A minibinder on a phage tail protein

The surface our binder covers belongs to a phage tail protein from Oscillospiraceae. It is a stretch of strands, loops and a little helix, with nonpolar side chains in the middle and several lysines and an arginine around the edge. The binder, 79 residues long, lays its second helix across this surface, while its first helix meets a serine-rich turn to one side.

The target sequence: MEKVKSSKSAVLLNVGTAESPDYKRIGKGVTSLPISYNPKTTTETYVDEDNATTSVDSYEISSDIEQTAIKDDPIFDYVDGIRRGLKTGSDCETTAVLVDIYNMTISSGSGTGKGQKFNATVTVSDFELSGGEIAKIKYKIGFNGDPTEVTVNIANGAITVGTASETE

The starting binder: SELEVELEELMAEFKMLEKAYKQYKKENPGDDSPPTLDMKELYEFLLEILKDQIPQLEEELEEEQEEEQEQGSSSSSNN

The predicted pose of the binder on its target:
């Protein structure tokens, strides 16, 4: 049986603190949410071989996002706060969770699934005040280091993230 | 089949959430306060997940039914 399954990822950004997380989904005012893995490789042809060998050394995982400015949207408020405050260093750092939404289970108005939690950097590059009514903000989410597996729960008006180990 | 049951359950969940979201919007007209906006986005997220899952399960069910028809046709034929 040959099946082509669509795999769609959701990005949950912590717009709170490490001590009091507040995860919100990036999506409102966004038309695409590509995840780029940017592999770094080494290719060698040894003197005793006819063909080259390629190895994967590391990944630079990121997402470049263009979002419509929407008043009181928590993602926009967070990102625009970085822009307006000209924040640098650790003030641009938070956590983010990548979730494969095909594998989430929805039951009784709630959703549960697994995700990969990364330390994240939010880099704001552009704020577009072009003519007309709609401003846009451009930013990059850098997914840093090795992820940890987490549990994602969507219920009771909130998205909560917990550790997968020990299942609490 | 099990796929038919799973599909019916997902479709029922979708309709329940769609109805709940419509009722929520009716009860909170023009309210763009942060708590209400969070709830609307939560409903939309859950509905988006189901909108992604349902067509994929429908395709799996259609392929299962086609395989059953092809196998049955081949098995029941002469030679």
């Amino acid at each position: 049986m040959e099946k082509v399954k669509s795999s769609k990822s959701a990005v949950l950004l912590n717009v709170g603190t490490a001590e009091s997380p507040d995860y919100k989904r990036i999506g409102k005012g966004v038309t695409s949410l590509p995840i780029s893995y940017n592999p770094k490789t080494t290719t060698e042809t040894y003197v005793d071989e006819d063909n080259a060998t390629t190895s994967v050394d590391s990944y630079e995982i990121s997402s470049d996002i263009e979002q419509t400015a929407i008043k009181d949207d928590p993602i926009f408020d967070y990102v625009d706060g970085i822009r307006r405050g000209l924040k640098t260093g650790s003030d641009c750092e938070t956590t983010a969770v990548l979730v494969d939404i095909y594998n989430m289970t929805i039951s009784s108005g709630s959703g549960t699934g697994k995700g990969q939690k990364f330390n994240a950097t939010v880099t704001v590059s552009d704020f577009e005040l072009s003519g007309g009514e709609i401003a846009k903000i451009k930013y990059k989410i850098g997914f840093n280091g090795d992820p940890t597996e987490v549990t994602v729960n969507i219920a009771n008006g909130a998205i909560t993230v917990g550790t997968a180990s020990e299942t609490e | 089949s099990e796929l038919e049951v799973e599909l019916e359950e997902l479709m029922a969940e979708f309709k329940m959430l769609e109805k709940a979201y419509k009722q929520y919007k009716k009860e909170n007209p023009g309210d763009d306060s942060p708590p209400t906006l969070d709830m609307k986005e939560l409903y939309e997220f859950l509905l988006e997940i189901l909108k992604d899952q349902i067509p994929q399960l429908e395709e799996e069910l259609e392929e299962e039914q086609e395989e059953e028809q092809e196998q049955g046709s081949s098995s029941s034929s002469n030679n």

Every structure here is computed, and every change in binding is a prediction rather than a measurement. Each variant is made from the best design so far, the incumbent, and compared with it. Replacements are always in the binder, and in its second helix unless I say otherwise.

1. We begin with E to L at position 41, which is predicted to strengthen binding. The glutamate forms a salt bridge with the target's K28, but also sits near the like charge of D73. Leucine rests against the target's K28 and P74 instead. Trading a mixed electrostatic position for nonpolar contact probably explains the gain, and this variant becomes the incumbent.

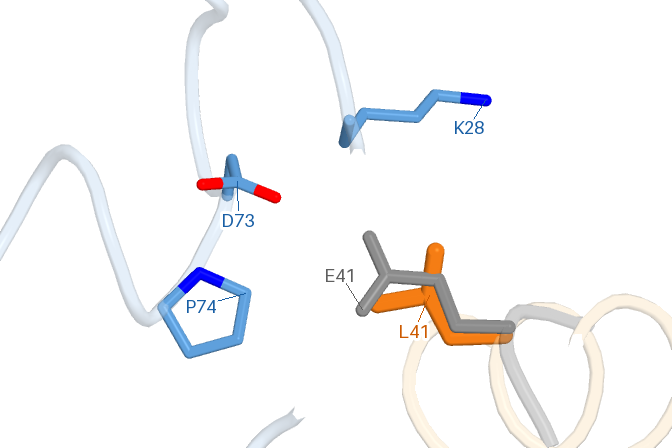
E to L at position 41 beside the target's K28, D73 and P74, with the old side chain gray, the new one orange and target residues blue. The close-ups each come from a single predicted structure, whose polar contacts are dashed; the discussion ignores those that don't recur across predictions.

2. This variant combines E to Y at position 44 with E to D at position 60, and predicted binding is much weaker. In the incumbent, E44 pairs with the target's K28, while E60 only grazes M1 and K5. The variant cannot be placed reliably on the target. Losing the salt bridge may matter, but we cannot separate the two replacements, and neither is kept.

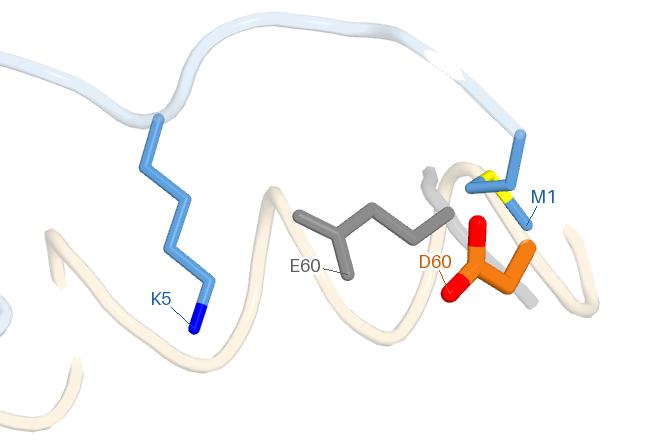
E to D at position 60, laid onto the incumbent's pose, near the target's M1 and K5.

3. With I to R at position 49, predicted affinity is far lower. The isoleucine nestles among the target's I101, M104 and I106, and with arginine no trustworthy complex emerges. Burying a charge among such greasy side chains is costly, which is the likely reason. Isoleucine stays.

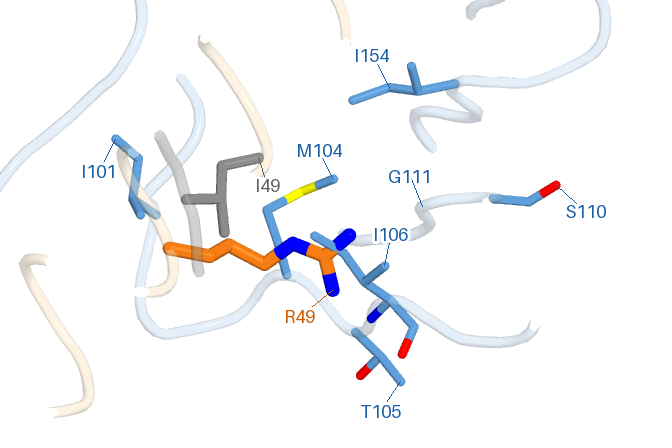
I to R at position 49, laid onto the incumbent's pose, with the target's I101, M104 and I106.

4. Q to K at position 56 is predicted to weaken binding. The glutamine brushes the target's K5 and S6, and the lysine just as lightly brushes S6 and Y102. Elsewhere, the binder's E59 and E63 lose their salt bridges to K3, and its E13 loses contact with I106. These distant losses may account for more than the local change does. We keep glutamine.

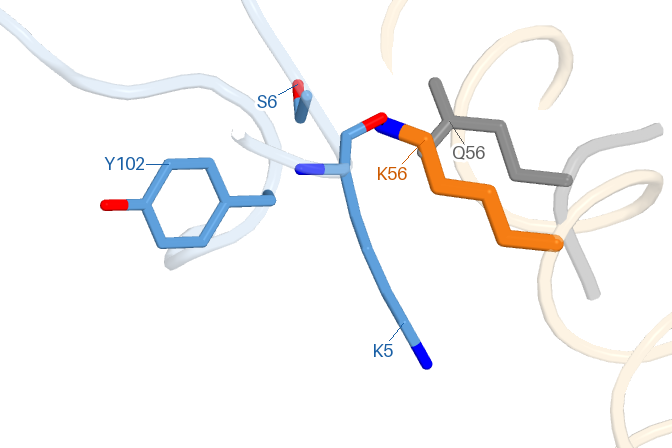
Q to K at position 56, near the target's K5, S6 and Y102.

5. For F to G at position 45, predicted binding is far weaker. The phenylalanine ring lies among the target's A10, L12, R25, I154 and I159, and without it the model finds no dependable binding mode. Glycine would leave that largely nonpolar site empty, and it also tends to destabilize helices. The variant is dropped.

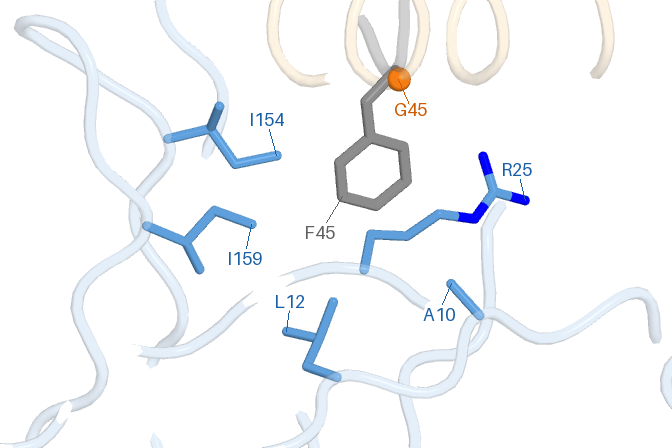
F to G at position 45, laid onto the incumbent's pose, with the target's A10, L12, R25, I154 and I159.

6. D to G at position 38 gives lower predicted affinity. The aspartate makes a salt bridge with the target's K24, whereas glycine manages only a faint contact with G157. Farther along the binder, E59 switches from the target's K3 to K5, E63 also pairs with K5, and Q53 loses its side-on contact with Y102. The missing bridge to K24 is the simplest explanation, and aspartate remains.

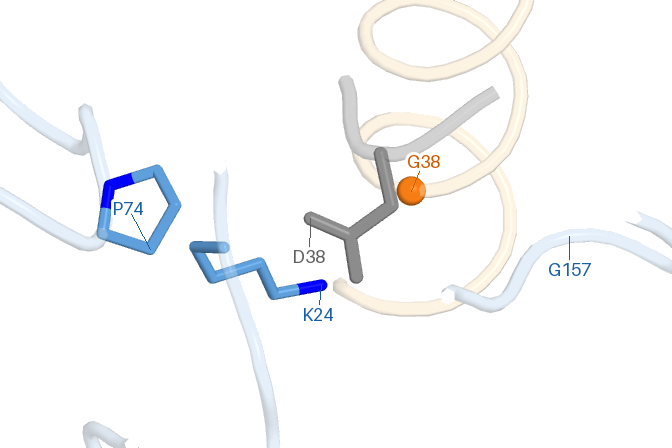
D to G at position 38, with the target's K24, P74 and G157.

7. Take L to F at position 37 together with L to M at position 41: predicted binding is essentially unchanged. Position 37 moves from the target's D72 to K28, D73 and P74, while position 41 keeps K28 but gives up P74. The binder's P34 now touches D72. The same patch seems to be covered by different residues, and the incumbent stands.

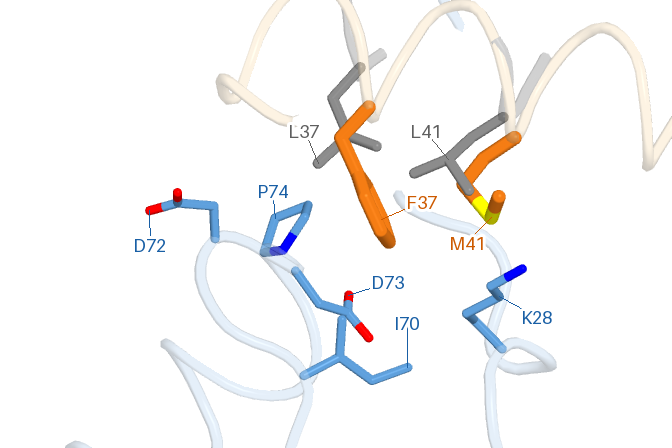
L to F at position 37 and L to M at position 41, with the target's K28, D72, D73 and P74.

8. F to V at position 45, paired with E to V at position 63, is predicted to weaken binding greatly. No convincing complex results. Valine is nonpolar, but probably too short to span the target's A10, L12, I154 and I159 as the ring does. E63 also had a salt bridge with the target's K3, so the cause is not isolated, though the glycine result points toward position 45. Both are discarded.

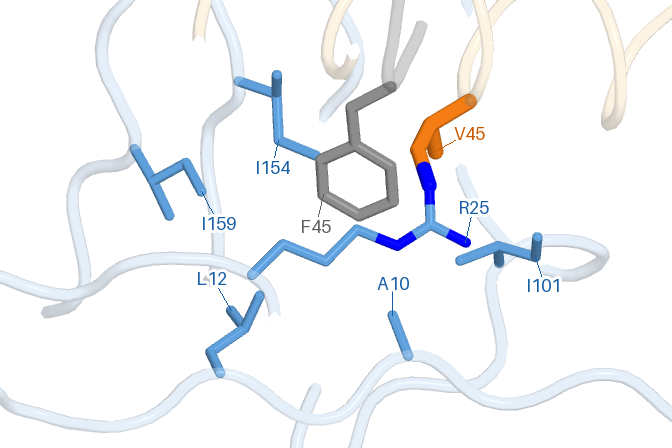
F to V at position 45, with the target's A10, L12, R25, I154 and I159.

9. In the first helix, E to S at position 13 makes predicted affinity much lower. The glutamate lies along the target's I106 and S107 and hydrogen-bonds to the backbone of S108 and G109. With serine, the binder's placement becomes uncertain. Serine can hydrogen-bond too, but presumably lacks the reach and charge that suit this turn, so glutamate is retained.

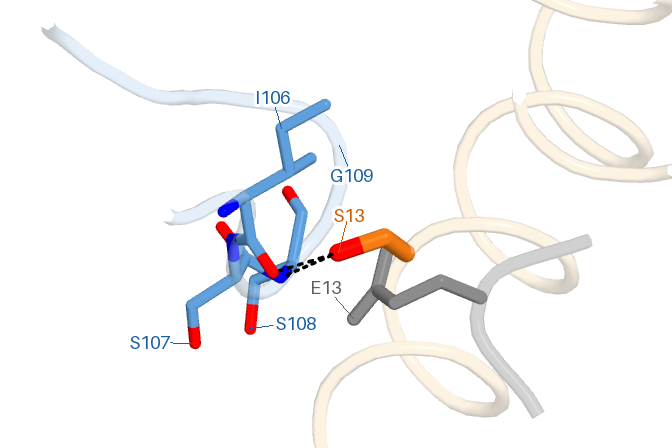
E to S at position 13, beside the target's I106, S107, S108 and G109.

10. With L to M at position 42, predicted binding is stronger. Leucine contacts the target's I154, G157, A158 and I159, and methionine shifts to A155, N156 and G157. Its neighbours in the binder gain contacts too: D38 with G157, M39 with N156 and L46 with S110. The flexible, unbranched side chain may let the helix settle more closely against this loop. This is the new incumbent.

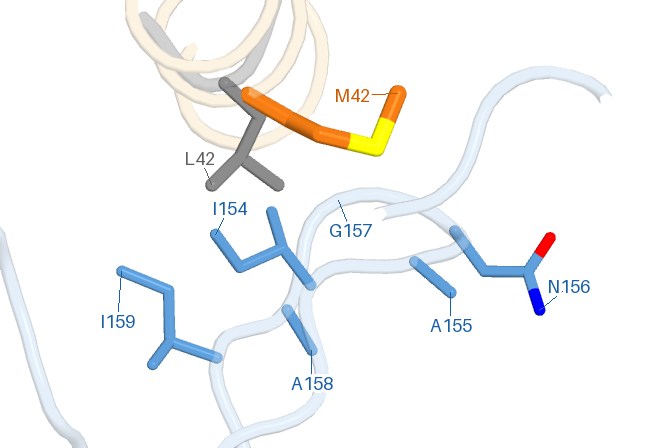
L to M at position 42, along the target's I154 through I159.

11. F to A at position 45 is predicted to weaken binding severely. The ring's contacts with the target's A10, L12, R25, I154 and I159 give way to no well-defined complex. Alanine is comfortable in a helix, so glycine's flexibility is unlikely to be the whole story in variant 5. Lost nonpolar bulk fits all three replacements here, and phenylalanine stays.

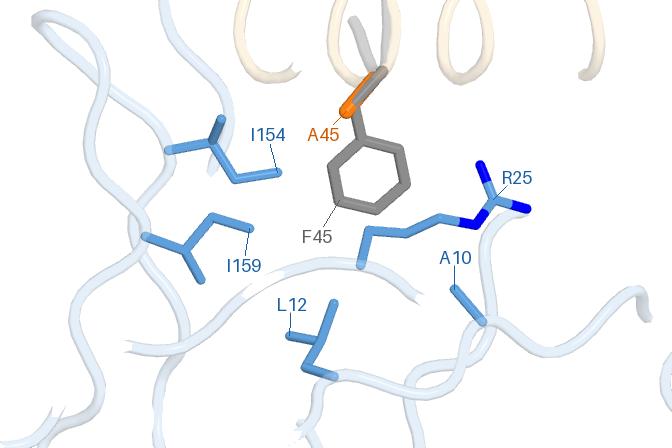
F to A at position 45, laid onto the incumbent's pose, with the target's A10, L12, R25, I154 and I159.

12. E to Y at position 63 leaves predicted affinity about the same. In this incumbent the glutamate pairs with the target's K5. Tyrosine finds no lasting partner, while the binder's Q56 gains contact with the target's S6. This outlying salt bridge appears dispensable, but removing it offers no advantage, so the incumbent is unchanged.

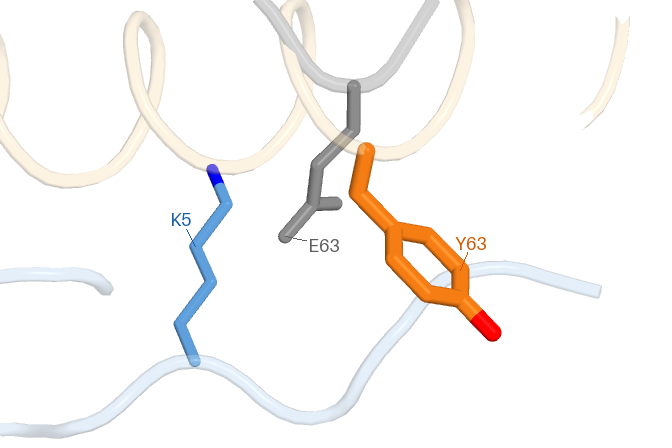
E to Y at position 63, near the target's K5.

13. For L to Q at position 46 with E to Q at position 63, predicted binding is much weaker. L46 sits against the target's S110 and I154, E63 pairs with K5, and the variant has no reliable docked arrangement. Since position 63 tolerates tyrosine, I suspect the polar amide beside I154, although that replacement is not tested alone. Neither is carried forward.

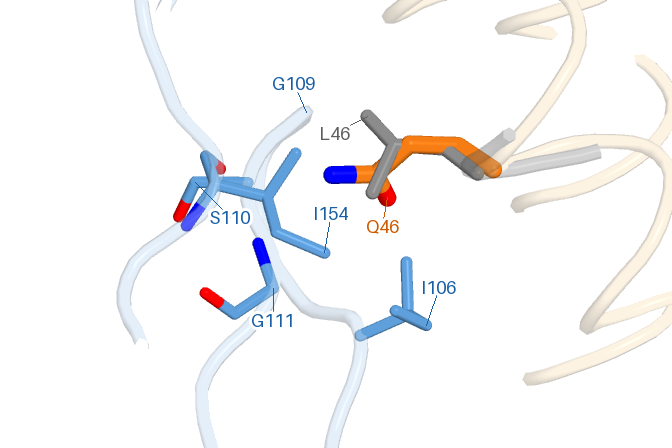
L to Q at position 46, laid onto the incumbent's pose, with the target's I106, S110 and I154.

14. E to F at position 60 yields a far lower predicted affinity. The glutamate makes only glancing contact with the target's K5, yet with phenylalanine the binder cannot be positioned with confidence. The contacts do not explain so large an effect. They do leave us less sure that position 44 caused the loss in variant 2. Glutamate is kept.

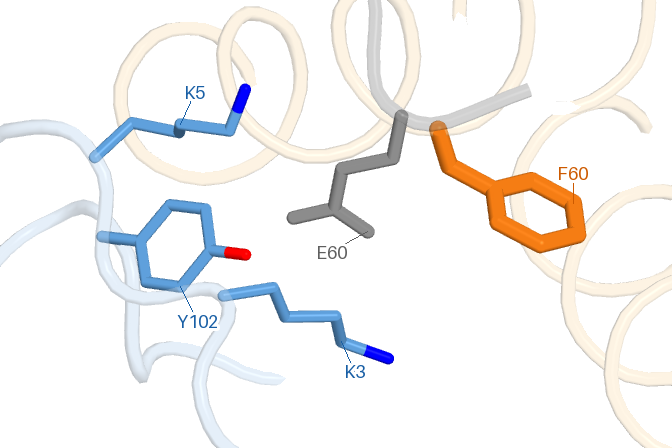
E to F at position 60, laid onto the incumbent's pose, near the target's K3, K5 and Y102.

15. Combining E to Y at position 13, in the first helix, with I to R at position 49 is predicted to weaken binding sharply. Again no credible complex forms. The replacements remove the carboxylate that bonds to the target's S108 and G109, and the isoleucine that meets I101, M104 and I106. Arginine alone already gave such a result, so we learn little about tyrosine. The pair is set aside.

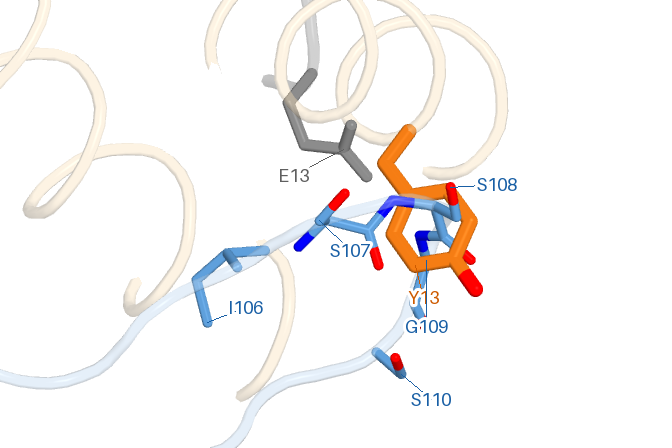
E to Y at position 13, laid onto the incumbent's pose, beside the target's I106 through S110.

16. With P to R at position 35 and E to D at position 48, predicted affinity is higher. Proline has no persistent target contact, whereas arginine hydrogen-bonds to the backbone of the target's N156. E48 forms salt bridges with the target's K8 and R25; the shorter aspartate lets go of K8 but keeps the bridge to R25 and lies against it. Either change could supply the gain, and both enter the incumbent.

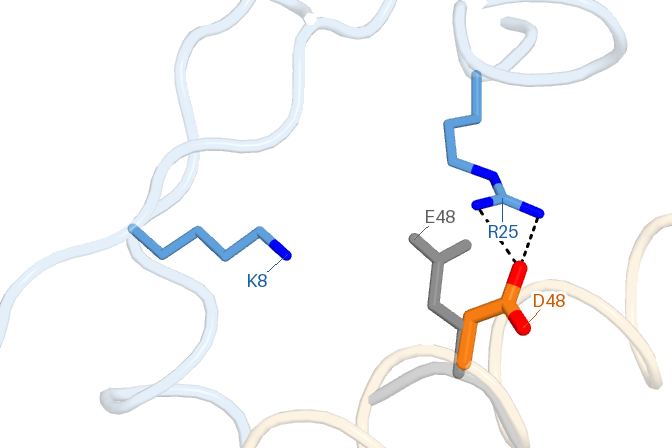
E to D at position 48, with the target's K8 and R25.

17. M to R at position 16, in the first helix, and Q to N at position 71 leave predicted binding much as it is. Neither position holds a steady contact with the target, before or after, which probably explains the indifference. We stay with the incumbent.

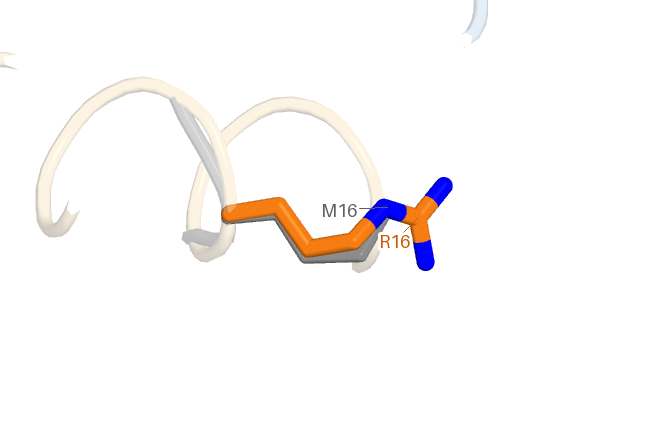
M to R at position 16, with no target residue close enough to be drawn.

18. Q to R at position 56 makes no appreciable difference to predicted affinity. Glutamine rests on the target's Y102. Arginine keeps that contact, touches K5 and hydrogen-bonds to the backbone of S6, but it also brings its charge close to that of K5. Gain and repulsion may cancel, and the replacement is not adopted.

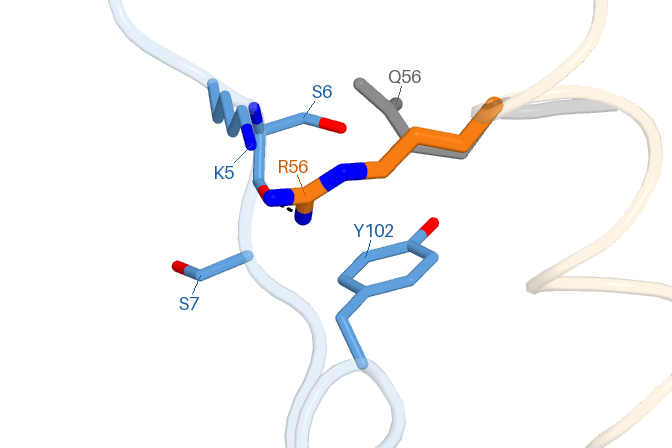
Q to R at position 56, with the target's K5, S6 and Y102.

The best design overall is therefore variant 16, which carries R35, L41, M42 and D48. Its modelled interface is confident, and its predicted binding is far stronger than that of the starting design.

Its sequence: SELEVELEELMAEFKMLEKAYKQYKKENPGDDSPRTLDMKLMYEFLLDILKDQIPQLEEELEEEQEEEQEQGSSSSSNN

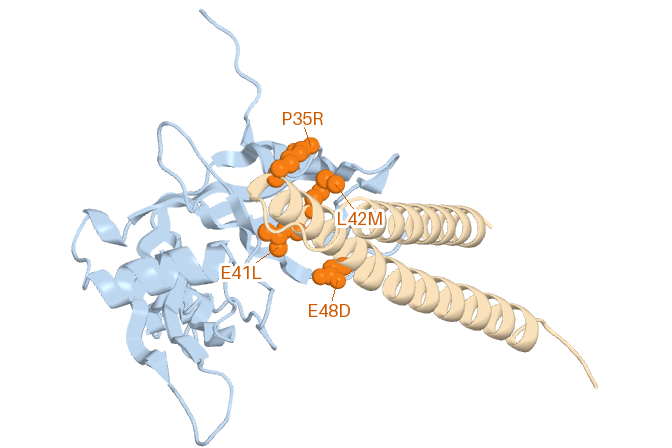
The whole final complex, with the target pale blue, the binder pale orange and side chains that differ from the start as orange spheres.

So what does this target want from a binder? The predictions favor a nonpolar centre: a large ring at position 45 over the target's A10, L12, I154 and I159, isoleucine at 49 against I101, M104 and I106, and probably leucine at 46. Beside that centre, they favor leucine over glutamate at 41, near the target's P74, and methionine at 42, along the turn from A155 to G157.

Around the edge, they favor glutamate at 13 to reach the backbone of the target's S108 and G109, and aspartate at 38 for K24. Arginine at 35 and aspartate at 48 are supported only as a pair. Glutamate is worth keeping at 44, opposite the target's K28, on less direct evidence, and at 60, for reasons the contacts leave open. Position 63 appears more forgiving, while a positive charge at 56 brings no predicted benefit. Above all, the predictions argue against shrinking the side chain at 45, shortening the one at 13, or putting a charge into the nonpolar site at 49.